Our target was a RelE/ParE family toxin from a type II toxin-antitoxin system of Methanosarcinales.

Target sequence: MDIDNILECLTKITIDDLHSTSHFDIRVTQRKNNLIQDANSIKLIILKDKPLGILKQDDKKFKLLYKLNDDYDLVVIISSSSNNPNLNSFNLVTYFIETSNKRKREE

Starting design, a helical minibinder: MSLLEMQYLRQADEYERLYNEYMDLYHNPAASGLSEKEVEAALKRAKAAKKASLDKLFAIVEELENQ

The site joined a helix bearing His23, Phe24, Arg27 and Arg31 to strands bearing Ile77, Val93, Thr94 and Phe96, with a lysine- and arginine-rich tail alongside. Every structure and binding effect here was computed, and none was measured.

## Trial 1

We began with two binder mutations, histidine 27 to glutamate and leucine 54 to asparagine. The histidine had rested against target Lys102, the leucine against Gln57. Predicted binding fell sharply, and the starting design remained the parent sequence. No reliable complex emerged, and neither mutation could be blamed alone.

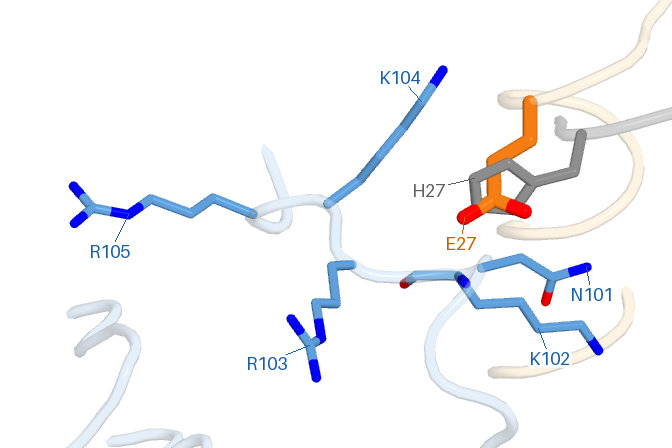
Histidine 27 to glutamate near target Lys102 and Lys104, with the old side chain gray, the new one orange and target residues blue. These views use one predicted model apiece and draw its polar contacts as dashes; only those that persist from model to model count as bonds in the text.

## Trial 2

Next came tyrosine 8 to aspartate. The tyrosine had lain against target His23 and Phe24 and hydrogen-bonded to the Val93 backbone. This mutation strongly disfavored modelled binding and was dropped. The binder found no dependable pose, probably because a short, charged side chain could neither fill the ring's space nor reach that backbone.

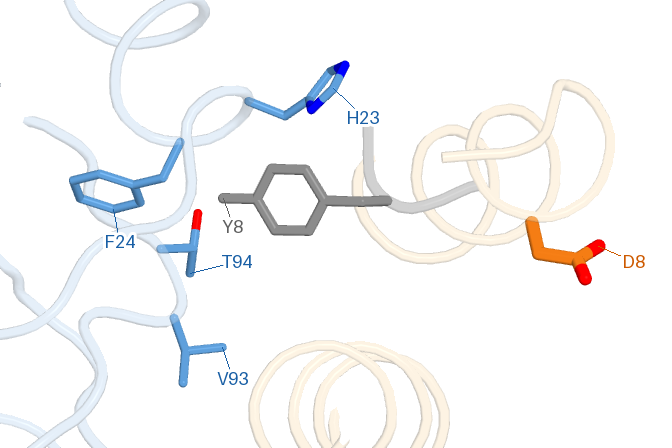
Tyrosine 8 to aspartate, overlaid on the parent's pose, with target His23, Phe24 and Val93.

## Trial 3

Aspartate 13 to glycine changed a residue salt-bridged to target Arg27 and Arg31. Put simply, the binder was predicted to stick less tightly, so the parent stayed. Glycine only grazed Arg27, and likely cost both charge pairing and helix stability.

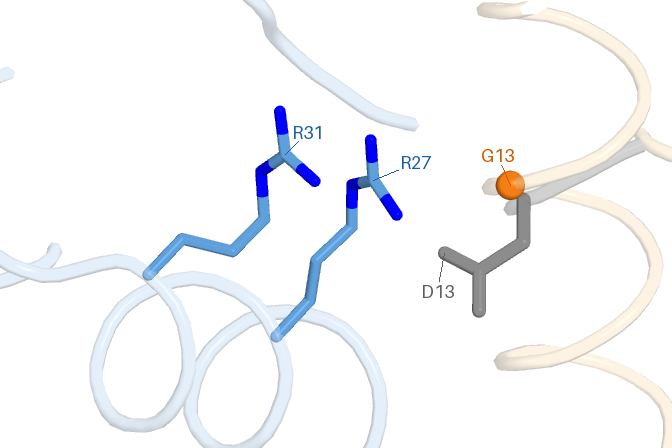
Aspartate 13 to glycine, beside target Arg27 and Arg31.

## Trial 4

Tyrosine 15 to glutamine replaced a ring lying across target Ile77, Thr94 and Phe96. Versus the parent sequence, this variant was predicted to be the weaker binder and was set aside. Of those partners, glutamine kept only Phe96, suggesting that this largely nonpolar patch needed broader cover.

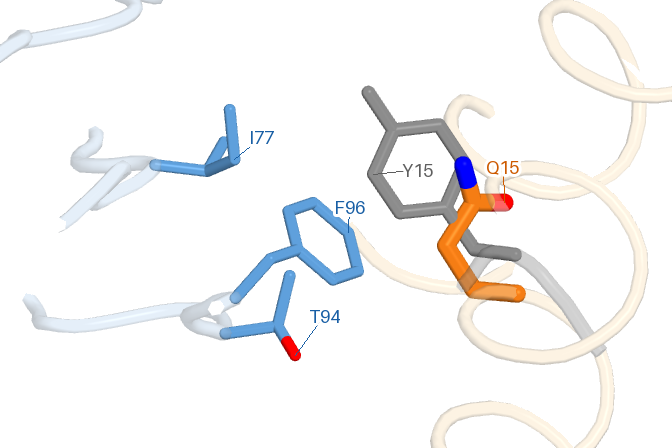
Tyrosine 15 to glutamine, with target Ile77, Thr94 and Phe96.

## Trial 5

Alanine 12 to lysine altered a residue nestled against target Arg27. Carrying it, the binder formed a far weaker predicted interaction, and we kept the parent. No trustworthy pose remained; a long, positive side chain presumably met both crowding and repulsion.

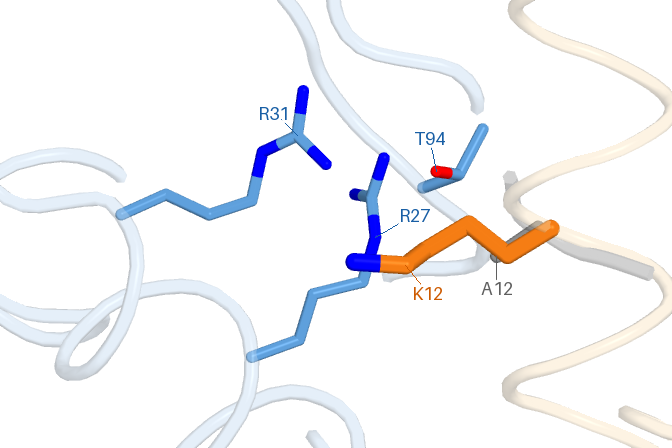
Alanine 12 to lysine, overlaid on the parent's pose, near target Arg27, Arg31 and Thr94.

## Trial 6

On the second helix, valine 61 to isoleucine changed a residue that scarcely reached target Val93. Predicted binding went up, and this became the parent sequence. Isoleucine settled against Val93, its extra carbon plausibly closing a hydrophobic gap. Elsewhere, binder Glu5 switched from target His23 to Ser22, and binder His27 engaged target Lys104.

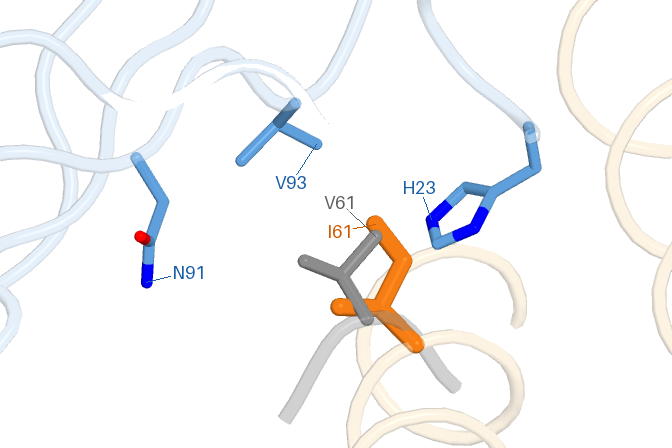
Valine 61 to isoleucine, with target His23, Asn91 and Val93.

## Trial 7

Leucine 9 to tyrosine came with isoleucine 61 to leucine. Leu9 had touched target Ile26 and Arg27, and Ile61 had touched Val93. The pair strongly disfavored computed binding and was discarded. Both positions kept their partners, and the tyrosine added His23, so the contacts neither explained the loss nor singled out a mutation.

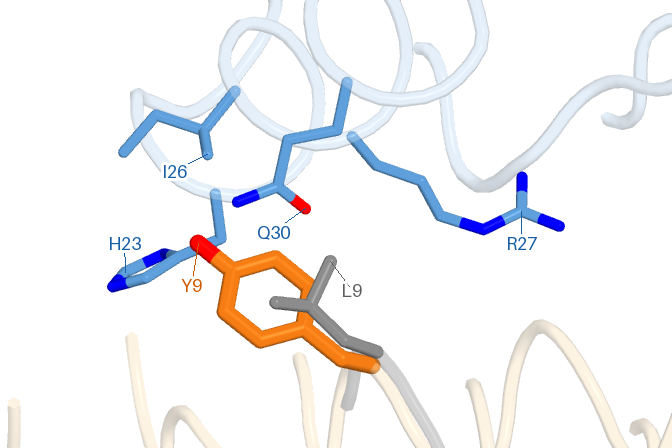
Leucine 9 to tyrosine, with target His23, Ile26 and Arg27.

## Trial 8

Isoleucine 61 to tyrosine again changed the neighbor of target Val93. The binder was expected to stick less tightly, so isoleucine stayed. Tyrosine also reached Thr21 and Asn91, but binder Tyr8 lost target Arg27 and binder Leu9 lost target Ile26. Its hydroxyl may have been poorly accommodated.

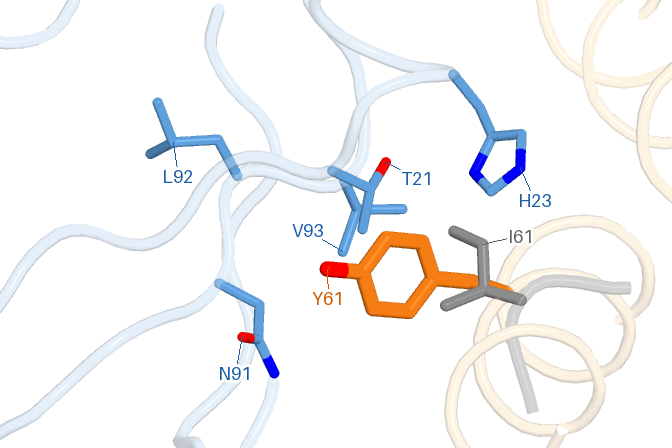
Isoleucine 61 to tyrosine, with target Thr21, Asn91 and Val93.

## Trial 9

Alanine 12 to glycine removed the methyl group that met target Arg27. Versus the parent sequence, this was the weaker binder in the model, and it went no further. Glycine hardly touched Arg27, and binder Glu16 lost its salt bridge to that arginine. The methyl probably steadied both the helix and the local packing.

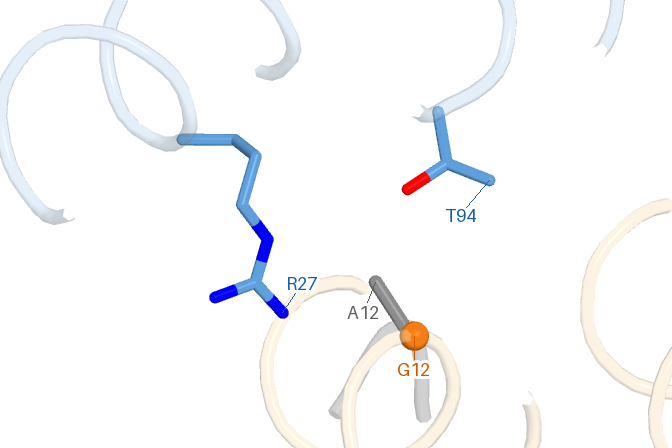
Alanine 12 to glycine, near target Arg27 and Thr94.

## Trial 10

Aspartate 13 to glutamate lengthened the acid paired with target Arg27 and Arg31. The predicted interaction was far weaker than the parent's, and aspartate was retained. The salt bridges survived, leaving so large a drop unexplained. Perhaps side-chain length mattered as well as charge.

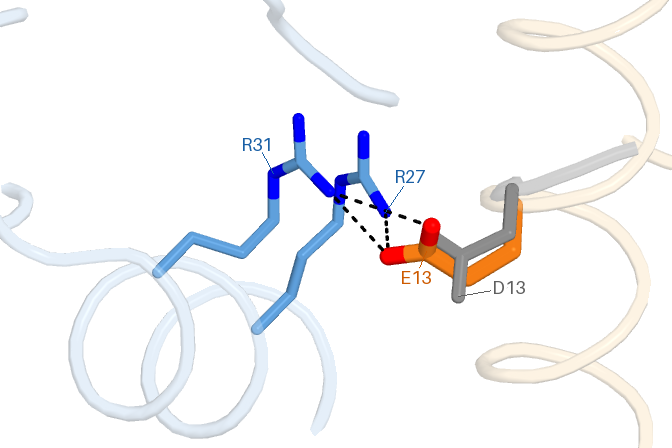
Aspartate 13 to glutamate, beside target Arg27 and Arg31.

## Trial 11

Alanine 12 to valine put a branched side chain where the methyl had met target Arg27. Predicted binding dropped steeply, and the parent stood. No credible complex formed, suggesting that even modest, uncharged bulk was too much here.

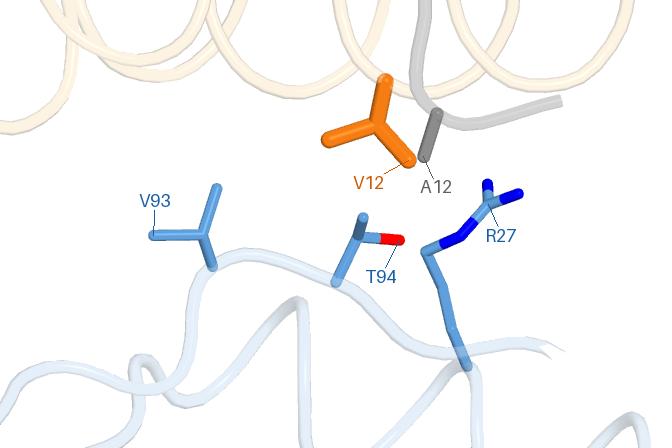
Alanine 12 to valine, near target Arg27, Val93 and Thr94.

## Trial 12

Glutamate 65 to tyrosine changed a residue that only brushed target Asn91. This mutation disfavored modelled binding and was left behind. Tyrosine touched His19, Thr21 and Asn91 and hydrogen-bonded to the backbone from His19 to Thr21. However, binder Tyr8 and Leu9 lost some target packing, which may have outweighed those gains.

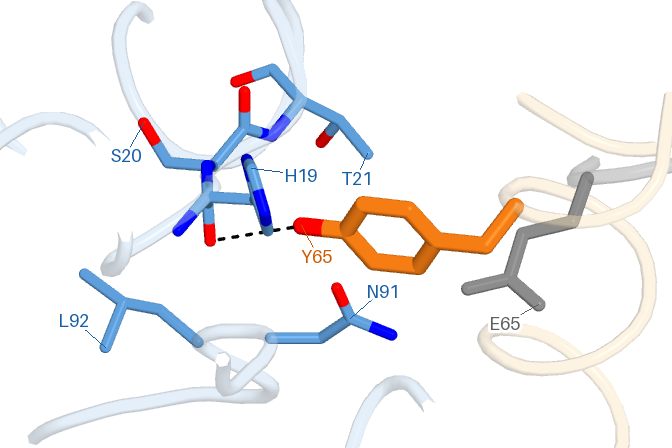
Glutamate 65 to tyrosine, with target His19, Ser20, Thr21 and Asn91.

## Trial 13

Leucine 57 to isoleucine reshaped a side chain resting on target Val93 and Thr94. Put simply, the binder was predicted to stick more tightly, and this became the parent sequence. Isoleucine touched those residues only lightly, so added contact was not the explanation. Branching nearer the backbone may have fitted better.

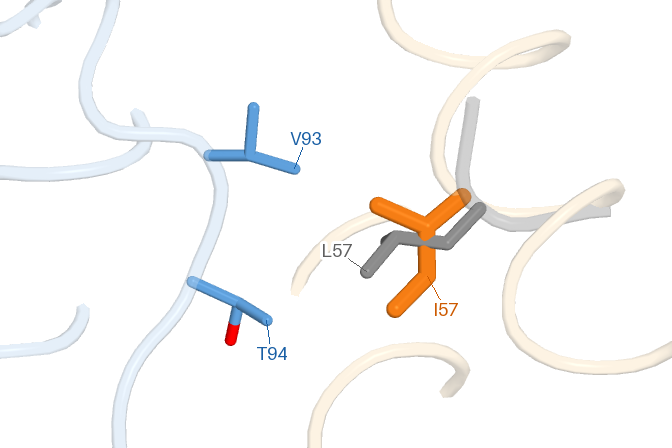
Leucine 57 to isoleucine, beside target Val93 and Thr94.

## Trial 14

Alanine 12 to glutamate was combined with tyrosine 15 to phenylalanine. The alanine had contacted target Arg27, and the tyrosine Ile77, Thr94 and Phe96. Versus the parent sequence, this variant was predicted to be much weaker and was dropped. It had no reliable pose. Crowding at position 12 would fit the earlier trials, although the hydroxyl's removal was never tested alone.

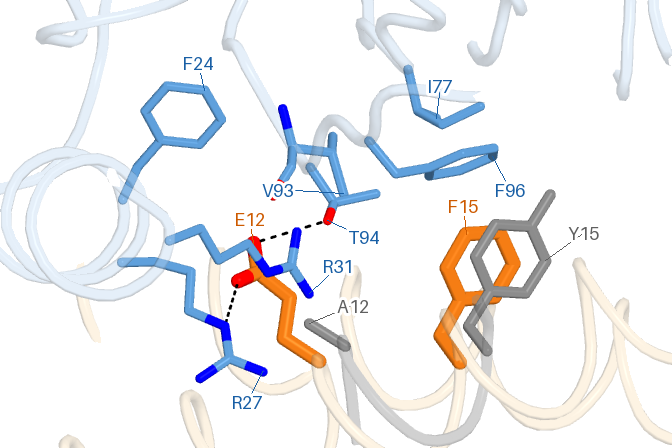
Alanine 12 to glutamate and tyrosine 15 to phenylalanine, with target Arg27, Ile77, Thr94 and Phe96.

## Trial 15

Histidine 27 to aspartate changed a residue that by then had no consistent target partner. The predicted interaction roughly matched that of the parent, which we kept. Aspartate touched target Lys104, apparently to little effect. This tolerance for an acid hinted, without proof, that losing Leu54 had been the trouble in the first trial.

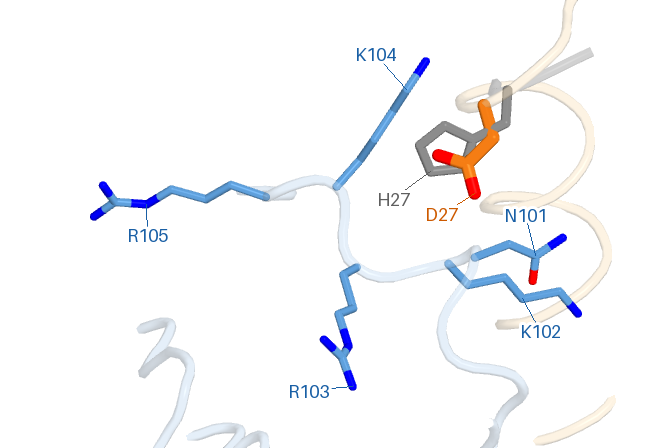
Histidine 27 to aspartate, near target Lys102 and Lys104.

## Trial 16

Tyrosine 26 to tryptophan enlarged a ring that just skimmed target Arg105. Predicted binding stayed about the same, and so did the parent. Tryptophan lay against Lys104 and Glu107, but contact with this probably flexible tail seemed to be worth little.

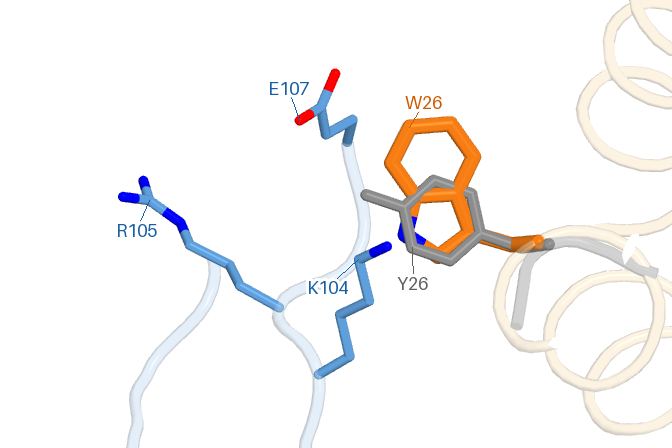
Tyrosine 26 to tryptophan, with target Lys104, Arg105 and Glu107.

## Trial 17

Glutamate 5 to tyrosine replaced a residue hydrogen-bonded to target Ser22. This mutation strongly disfavored computed binding and was not kept. Tyrosine preserved the bond and pressed against Ser22, His23 and Ile26, while binder Tyr8 lost target Phe24. The new ring may have unseated Tyr8.

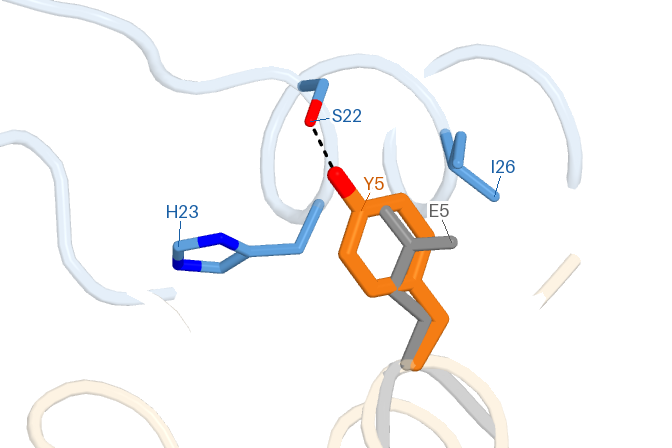
Glutamate 5 to tyrosine, with target Ser22, His23 and Ile26.

## Trial 18

Isoleucine 57 to valine came with isoleucine 61 to phenylalanine. Ile57 had grazed target Val93 and Thr94, and Ile61 had rested on Val93. The binder was predicted to stick more tightly, and both mutations were kept. Valine met Thr94, while phenylalanine spread across Thr21, His23, Asn91, Leu92 and Val93. Binder Glu62 gained a salt bridge to target Lys61, although the first helix shed some contacts. A ring without tyrosine's hydroxyl may have suited this spot, or valine may have made room; neither mutation was tested alone.

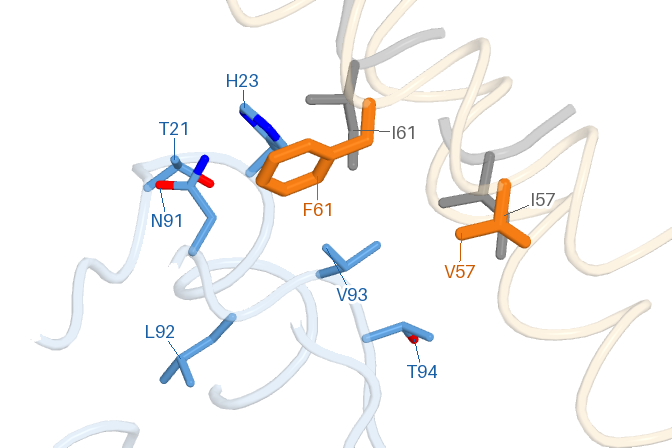
Isoleucine 57 to valine and isoleucine 61 to phenylalanine, with target Thr21, His23, Asn91, Leu92, Val93 and Thr94.

## What the target wanted

That variant was the best overall, with a confidently modelled interface and far better predicted binding than the start. Its net changes were leucine 57 to valine and valine 61 to phenylalanine.

Final sequence: MSLLEMQYLRQADEYERLYNEYMDLYHNPAASGLSEKEVEAALKRAKAAKKASLDKVFAIFEELENQ

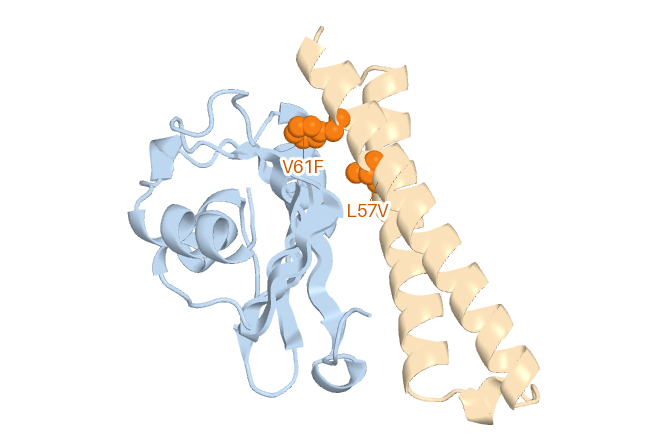
The final complex, with the target pale blue, the binder pale orange and side chains that differ from the start as orange spheres.

On the binder's first helix, the predictions favored Tyr8 against target His23 and Phe24, and Tyr15 over Ile77 and Phe96. Beside target Arg27 and Arg31, they favored alanine at 12 and specifically aspartate at 13. Binder Glu16 also paired with those arginines, though it was never varied.

On the second helix, they favored nonpolar side chains around target Val93 and Thr94: a beta-branched residue at 57, and isoleucine or, alongside Val57, phenylalanine at 61. Binder positions 26 and 27, facing the target's tail, seemed tolerant.

The predictions argued against bulk at 12, glycine at 12 or 13, trading the rings at 8 or 15 for smaller polar groups, and tyrosine at 5, 61 or 65. A close fit appeared to matter more to this target than extra contact did.